Substitutions in a minibinder against a KSB1 outer membrane protein

The target is an outer membrane protein beta-barrel domain-containing protein from a candidate division KSB1 bacterium, possibly a single domain of it.

Target sequence: MKNCRRMTAVLCALVLLTLANWPRAAHAQERQIRRTWGVSTYLQTAPINLVIPIWVTQQVVLAPLVNFNYLENSATTIGGGVALRIYPVMERVAPYWGVRAQAATVIPSGGGGSATGYAAAIYFGGEFFINPKFSLGVEPGVTVTLPPYSGPINVTTATVMVATVHF

Starting binder sequence: MSEFDEYLKELKEFAKDDEEVAKKALELLWLLQQQLNQGSPEKQEEVKQQIIEFVEEQREKKKQ

In silico complex, binder last:
């Protein structure tokens, strides 16, 4: 009982001290991280991916994305979506988790129509800030895909590397 | 040209003949593109095998 109240009081004091020092913490982090928006791409993937992370708060990112894949003599795929990313702590190594929703359309070469399917993912990862403007991340995740024409639902696991330039 | 590229060409040719074959072909191509984007090598190969099996199935139907 007494120790529980003391631990609660200590935690509340730490939270209040953190909030009271928020302006100074923000200035210190500006030397390491710019937290407004950025441009990201996934490394080691065949499609061209463009992701625009936008810091809605210091811990929450909303990131529209587009992708494009061309496979000669087969098809072109164009897709887009949105990702949500949450950072529990904001350090030079910044862990995060999030969700992503996407749609993609396949267009076969030589005509024959097109088909659209959907995907949703949950993921987690870590982002390493090499300097205030550049970071590299590793992002394992689980993706559920909903193929066109009510095809069978697929579940896939994958890990991607992410490179980001911050502004 | 790889052996799999030949299967993809045949898939497109079979899709011209039948609307149901065309729908299945579009589904399989969509799955292949998704696994190339994000899938493990094991999942990529699984989709390639589905395409191969479907094309071989259509070949057998044409012999009849």
């Amino acid at each position: 009982m007494k120790n529980c109240r003391r631990m609660t009081a200590v935690l509340c004091a730490l939270v209040l001290l953190t909030l009271a020092n928020w302006p100074r913490a923000a200035h210190a982090q500006e030397r390491q991280i710019r937290r407004t928006w950025g441009v990201s791409t996934y490394l080691q993937t065949a499609p061209i991916n463009l992701v625009i992370p936008i810091w809605v708060t210091q811990q929450v990112v909303l990131a529209p994305l587009v992708n494009f894949n061309y496979l000669e003599n087969s098809a072109t795929t164009i897709g887009g979506g949105v990702a949500l990313r949450i950072y529990p702590v904001m350090e030079r190594v910044a862990p995060y988790w999030g969700v992503r929703a996407q749609a993609a359309t396949v267009i076969p070469s030589g005509g024959g129509g097109s088909a659209t399917g959907y995907a949703a993912a949950i993921y987690f990862g870590g982002e390493f800030f090499i300097n205030p403007k550049f970071s590299l991340g590793v992002e394992p995740g689980v993706t559920v895909t909903l193929p066109p024409y009510s095809g069978p639902i697929n579940v896939t696991t994958a890990t991607v590397m992410v490179a980001t330039v911050h502004f | 040209m790889s052996e799999f590229d030949e299967y993809l060409k045949e898939l497109k040719e079979f899709a011209k003949d039948d609307e149901e074959v065309a729908k299945k072909a579009l589904e399989l191509l969509w799955l292949l593109q998704q696994q190339l984007n994000q899938g493990s090598p094991e999942k990529q190969e699984e989709v390639k095998q589905q395409i191969i099996e479907f094309v071989e199935e259509q070949r057998e139907k044409k012999k009849q």

All structures and effects on binding described here are computational predictions, not measurements.

1. Relative to the starting design, L8G, Q33N and L36Q together are predicted to leave the association unchanged. In the binder's second helix, N33 keeps the hydrogen bond to target N69 and the contact with T77, while Q36 adds a bond to N69 where leucine made only glancing contacts. G8, in the first helix, gives up a faint contact with target S74, and binder L29 loses target P108. Gains and losses may cancel, and the starting design stays.

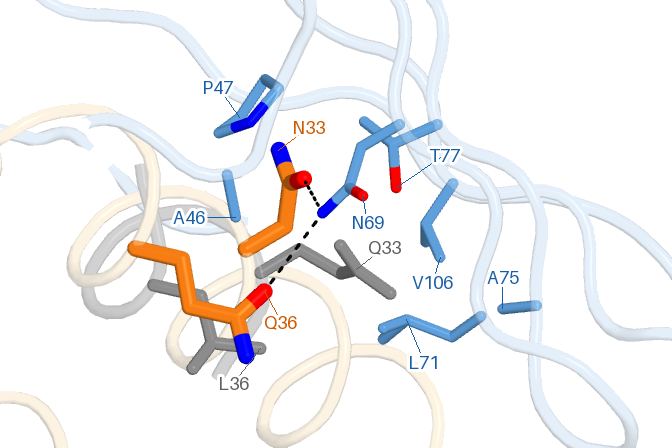
Q33N and L36Q near target P47, N69 and T77, with old side chains in gray, new ones in orange and target residues in blue. Here and below, any dashes link polar atoms that lie close in one sampled model; the text goes by what most predictions agree on, which may be fewer bonds.

2. The binder with N37Q and Q38Y is predicted to outbind the starting design. Q37 retains the contact with target P47, and its extra methylene lets it reach N67 and hydrogen-bond to N49. Where glutamine 38 hardly met the target, tyrosine lies against target Y42, R100 and Q102 and hydrogen-bonds to the latter two. A ring with a polar tip suits this mixed aromatic and polar strand surface, although the credit cannot be divided between the substitutions. Both are carried forward.

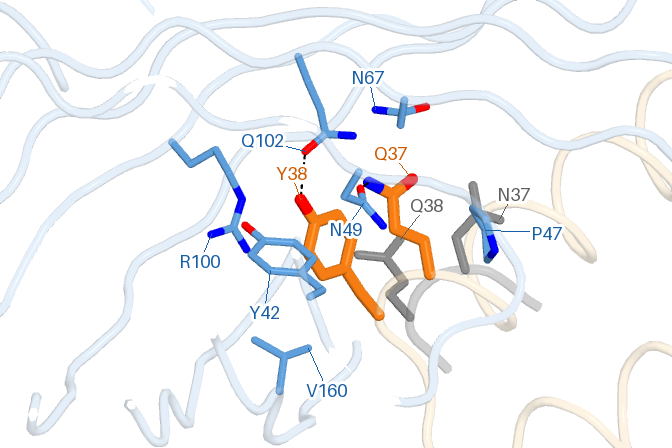
Q38Y and N37Q among target Y42, P47, N49, N67, R100 and Q102.

3. Our model suggests that L8S with K23I hinders recognition of the target. Binder L8 rests against target S74, whereas the smaller serine only brushes N73 and S74. In the second helix, I23 contacts target Y149 just as lysine did. Lost packing at position 8 is a doubtful explanation, since the first mutant carried glycine there without a net penalty, so the contacts leave the cause open. Neither substitution is kept.

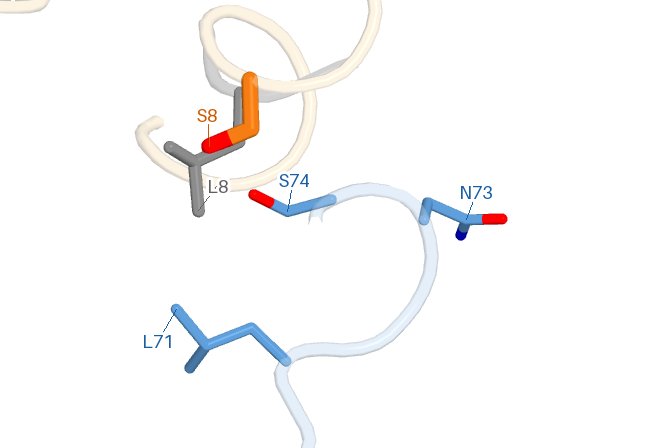
L8S beside target L71, N73 and S74.

4. Once L29P and L36A are introduced, the design is expected to become a weaker binder. Alanine is too short to maintain the packing of binder L36 against target loop residues A46 and P47. Binder L29 had only marginal contacts to lose, but proline lacks a backbone amide hydrogen and may disturb the second helix, which carries most of the interface. Either change could be responsible, and both are dropped.

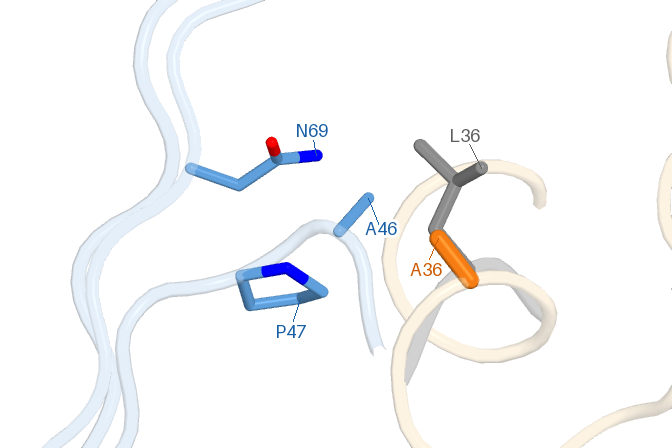
L36A next to target A46, P47 and N69.

5. Relative to the best design so far, D5Q with W30F strengthens the predicted association. Binder F30 occupies much the same patch as tryptophan, formed by target A104, V106, G117, Y118, T145, P147 and P148. It gives up the contact with target L146 and the hydrogen bond to the A104 backbone, which suggests that this largely nonpolar surface needs a fitting ring more than a donor. Q5 removes a negative charge from the first helix and just reaches target E72, so it may also contribute. Both are kept.

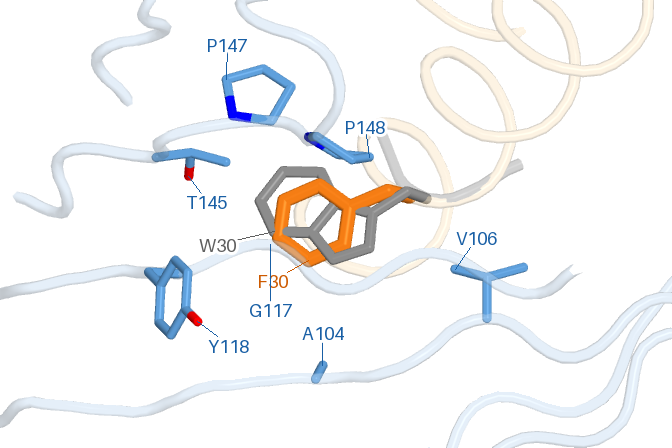
W30F against target A104, V106, G117, Y118, T145, P147 and P148.

6. The binder with Q33Y and L36W is predicted to match the best design so far. Y33 trades a hydrogen bond to target N69 for one to N67 and spreads onto P47 and A104, while W36 extends to target N69 and L71. Binder Q37, meanwhile, loses its packing against target N49. There is evidently room for large rings here, but covering more surface brings no net gain, and the pair is not adopted.

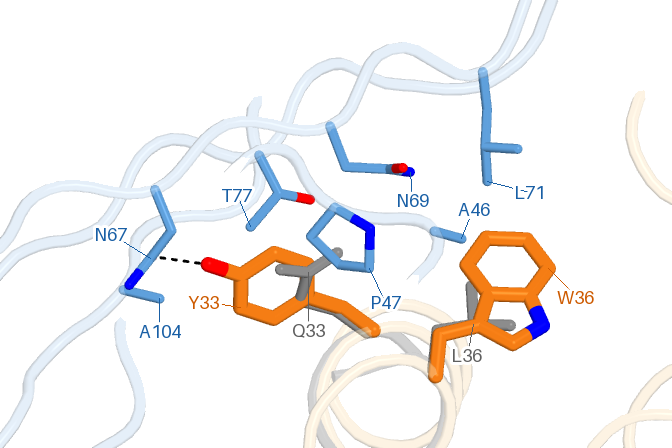
Q33Y and L36W near target P47, N67, N69, L71 and A104.

7. Our model suggests that L36V with Q37S severely hinders recognition. V36 retains target A46 but loses P47. S37 falls short of target P47 and N49 and only grazes N67, and binder Y38 loses its hydrogen bond to target R100. Shortening both neighbours probably leaves the surface around P47 poorly filled, and the branched valine is also less suited to a helix than leucine. The mutant is discarded.

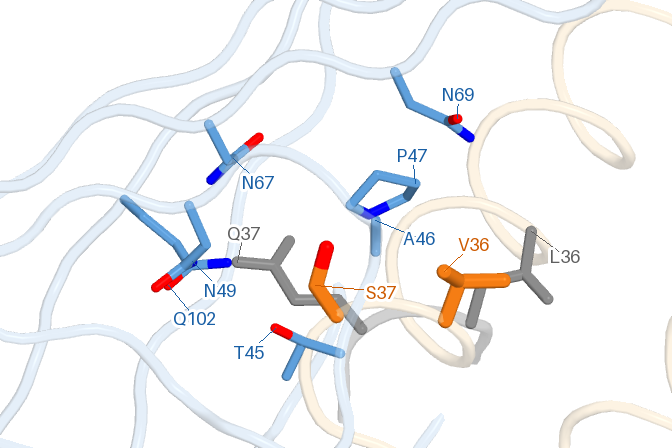
Q37S and L36V facing target A46, P47, N49 and N67.

8. Once L32S and Q34R are introduced, the design becomes a much weaker binder in the prediction. S32 loses a faint contact with target L71. R34 exchanges packing against target T145 for a hydrogen bond to Q102, and binder F30 loses target Y118. These small shifts hardly explain so large a decline. Arginine may be awkward to accommodate, or L32 may support the binder's own fold, and neither change is retained.

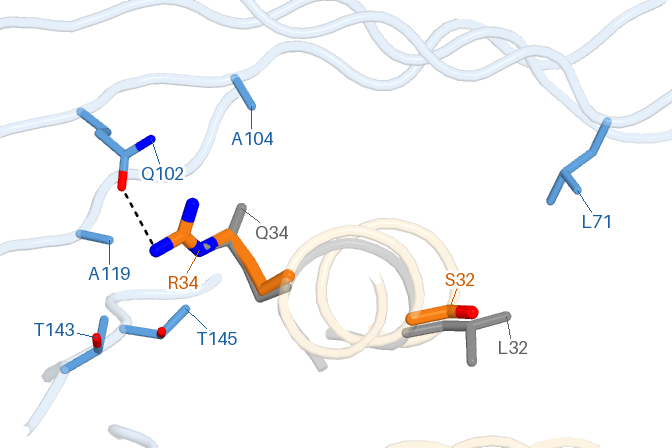
Q34R and L32S with target L71, Q102 and T145.

9. Relative to the best design so far, L31A with Q37F greatly weakens the predicted association. The mutant cannot be placed reliably on the target, so its contacts are unknown. Before substitution, binder L31 lay against target P147, and Q37 fitted among target P47, N49 and N67. A rigid phenyl ring may not fit where the flexible glutamine did, although trimming L31 could also matter. Both are rejected.

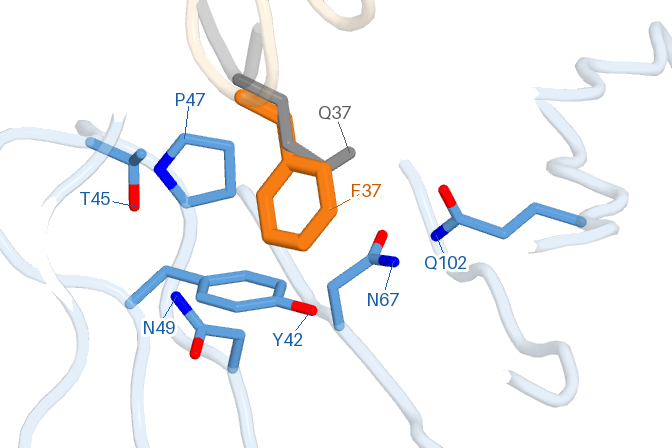
Q37F in the vicinity of target P47, N49 and N67.

10. The binder with L26E and E27Y is predicted to underperform the best design so far. At position 26 of the second helix, glutamate keeps target P108, A115 and Y149 and gains a hydrogen bond to Y149, but loses V106 and S114. Y27 adds target P147 and P152 to the existing contact with G151. A carboxylate may be poorly compensated among these uncharged loop residues, but its effect is not separated from that of the tyrosine. The pair is set aside.

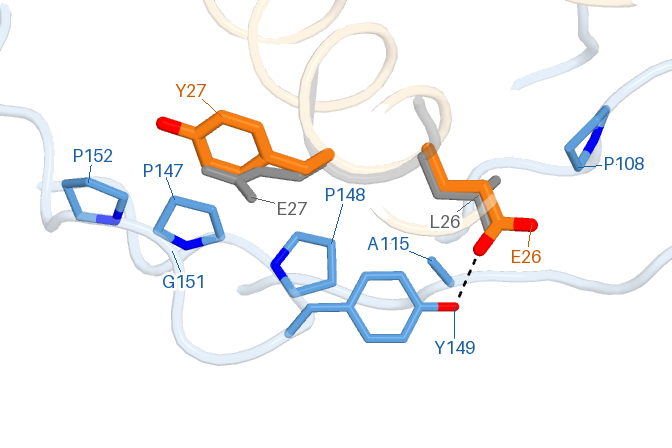
L26E and E27Y by target P108, A115, P147, Y149, G151 and P152.

11. Our model suggests that F30W with Q35W hinders recognition. The restored binder W30 regains its hydrogen bond to the backbone of target A104 but loses V106. W35 lies across target T145, N154 and T156, sacrificing glutamine's hydrogen bonds to N154 and T156. The result agrees with mutant 5 in favoring phenylalanine at position 30, although neither comparison isolates it. Binder F30 and Q35 remain.

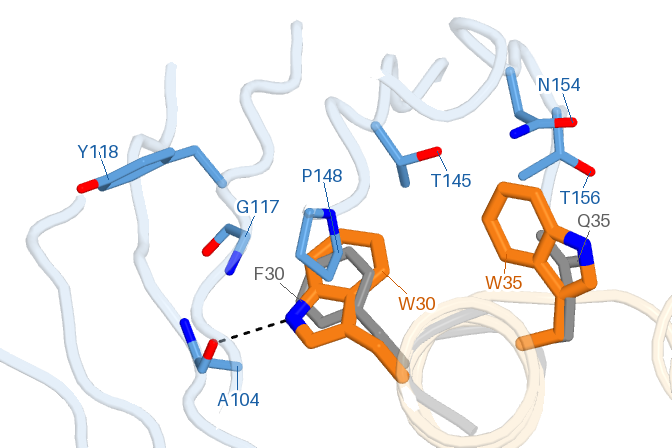
F30W and Q35W alongside target A104, Y118, T145, N154 and T156.

12. Once Q35S is introduced, the design is predicted to be neither a tighter nor a weaker binder. Serine makes no lasting contact with target N154 or T156, but K43, in the binder's third helix, now hydrogen-bonds to the former and leans on the latter. The bonds made by Q35 thus appear dispensable or replaceable, so their loss alone is unlikely to explain mutant 11. Q35 stays.

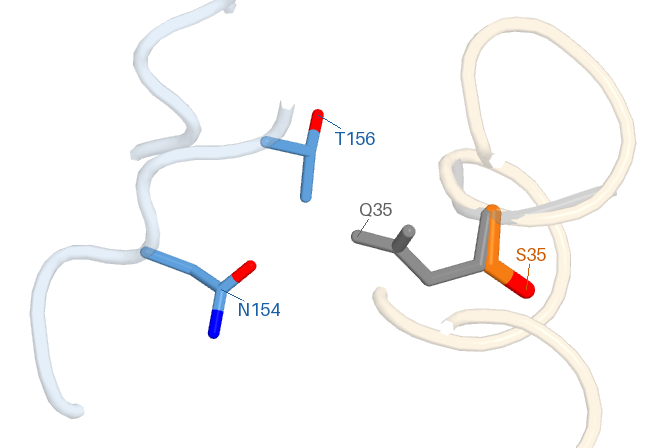
Q35S opposite target N154 and T156.

13. Relative to the best design so far, Q37L does not alter the predicted association. Leucine covers target P47, N49 and N67 as glutamine does, without the hydrogen bond to N49. Binder Y38 loses its bond to target R100, while binder Q34 gains one to target Q102. Alongside the serine and phenylalanine mutants, this suggests that size and shape matter more than polarity at position 37. Glutamine is retained.

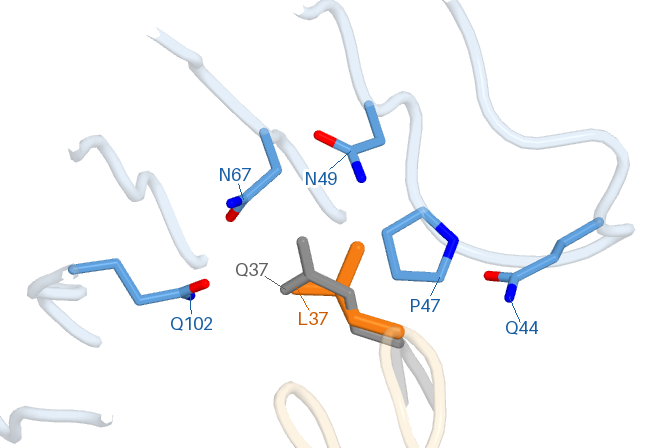
Q37L among target P47, N49, N67 and Q102.

14. The binder with L26K is predicted to outbind the best design so far. Lysine loses target V106 but keeps P108, S114, A115 and Y149, and it hydrogen-bonds to Y149 and the backbone of G112 and G113. Its methylenes can stand in for leucine while its amino group donates to the exposed carbonyls of a glycine-rich loop. Glutamate, which also bonded to Y149, cannot donate in this way. Here the gain belongs to a single substitution, and K26 is carried forward.

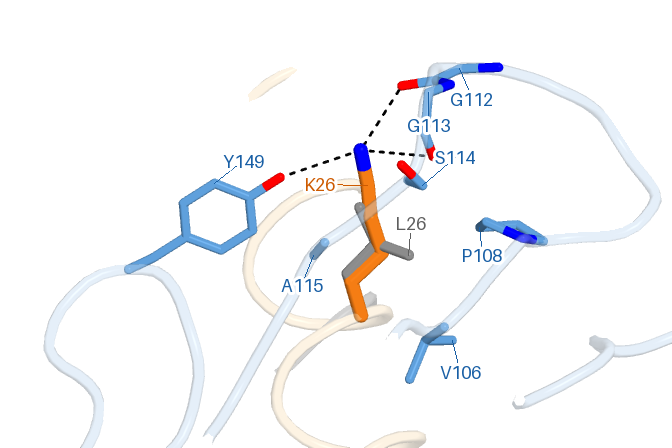
L26K with target P108, G112, G113, S114, A115 and Y149.

15. Our model suggests that E27R, Q34M and L36Q together do not affect recognition. R27 settles against target P147 and P148, while M34 replaces packing against target T145 with looser contacts. Q36 hydrogen-bonds to target N69 and, through its own backbone, to target Q44, but loses P47. Binder F30 also loses target V106. The new polar contacts may merely offset lost packing, and the set is not adopted.

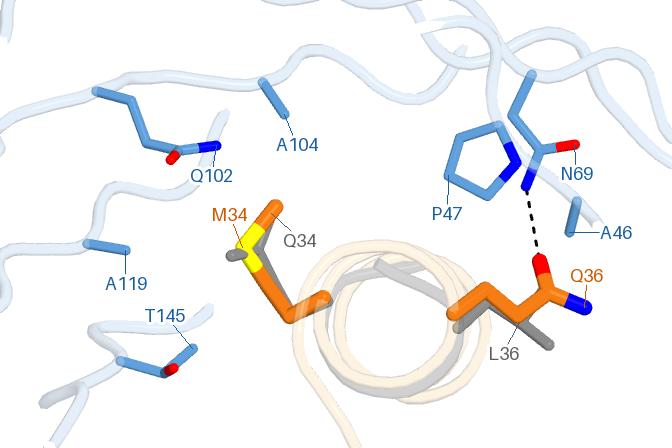
L36Q and Q34M near target A46, P47, N69, Q102 and T145.

16. Once E27P and K43I are introduced, the design is expected to become a weaker binder. P27 contacts target G151 and I43 contacts target T156, both more firmly than before. However, binder K26 loses its hydrogen bond to target Y149, and binder L29 and F30 lose target V106 and Y118, respectively. This pattern is consistent with proline distorting the second helix, though I43 may share the cost. Neither is kept.

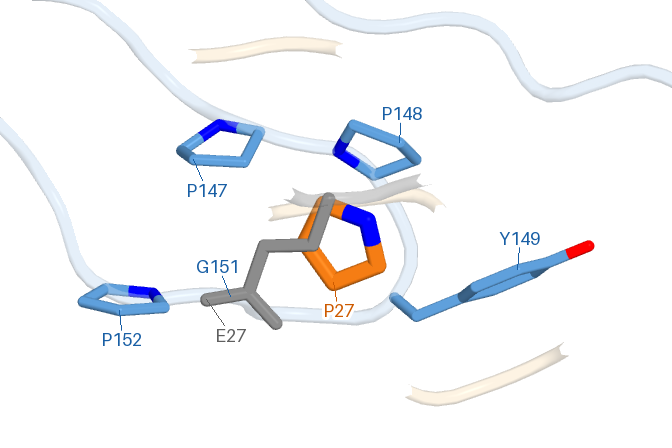
E27P beside target P147, Y149 and G151.

17. Relative to the best design so far, Q33N, L36Q and F54Y together strengthen the predicted association. Binder N33 and Q36 both hydrogen-bond to target N69, whose amide can donate and accept. N33 keeps target T77 while giving up P47, and Q36 keeps A46 and P47. Y54, in the third helix, makes no lasting target contact. The same amide pair gave no net gain in mutant 1, so L8G there, F54Y here or the intervening substitutions may account for the difference. All three are carried forward.

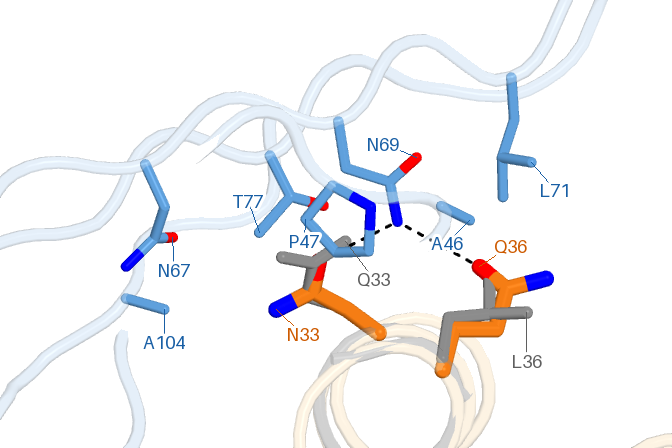
Q33N and L36Q around target A46, P47, N69 and T77.

18. The binder with F30L and Q37F is predicted to fall far below the best design so far. No dependable bound arrangement emerges, so new contacts cannot be assigned. Leucine may underfill the broad patch covered by binder F30, but Q37F also appeared in mutant 9 with the same result. That makes phenylalanine at position 37 the stronger suspect, although it was never tested alone. The mutant is discarded.

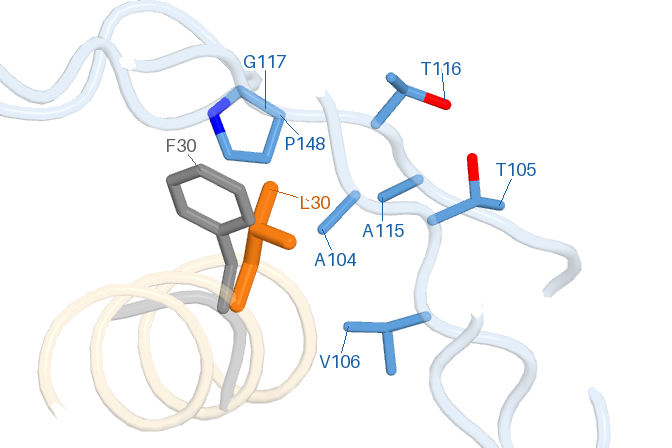
F30L near target A104, V106, G117 and P148.

The best design overall is mutant 17, which carries D5Q, L26K, W30F, Q33N, L36Q, N37Q, Q38Y and F54Y. It is predicted to bind far better than the starting design, with a confidently modelled interface.

Final binder sequence: MSEFQEYLKELKEFAKDDEEVAKKAKELLFLLNQQQQYGSPEKQEEVKQQIIEYVEEQREKKKQ

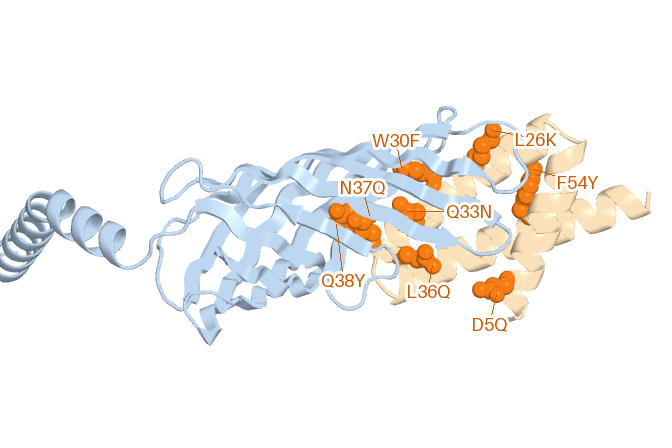
The whole final complex, with the target in pale blue, the binder in pale orange and side chains that differ from the start as orange spheres.

The predictions favor a binder whose second helix carries the interface. Position 26 is best served by lysine, which reaches the backbone of target G112 and G113. Position 30 favors an aromatic ring, apparently phenylalanine over tryptophan, on the patch around target A104, V106 and P148. Position 37 suits a medium-sized, flexible side chain, glutamine or leucine, among target P47, N49 and N67. Tyrosine at 38 supplies both packing and hydrogen bonds around target Y42, R100 and Q102. Amides at 33 and 36 complement target N69, though larger rings are tolerated there, and position 35 can do without its hydrogen bonds.

The predictions disfavor proline within this helix, short side chains at 36 and 37, phenylalanine at 37, glutamate at 26 and the combination of L32S with Q34R. Each of these warnings rests on mutants with more than one substitution. Across the series, added contact alone does not ensure better predicted binding, and a side chain's fit to the local shape and chemistry appears to matter more.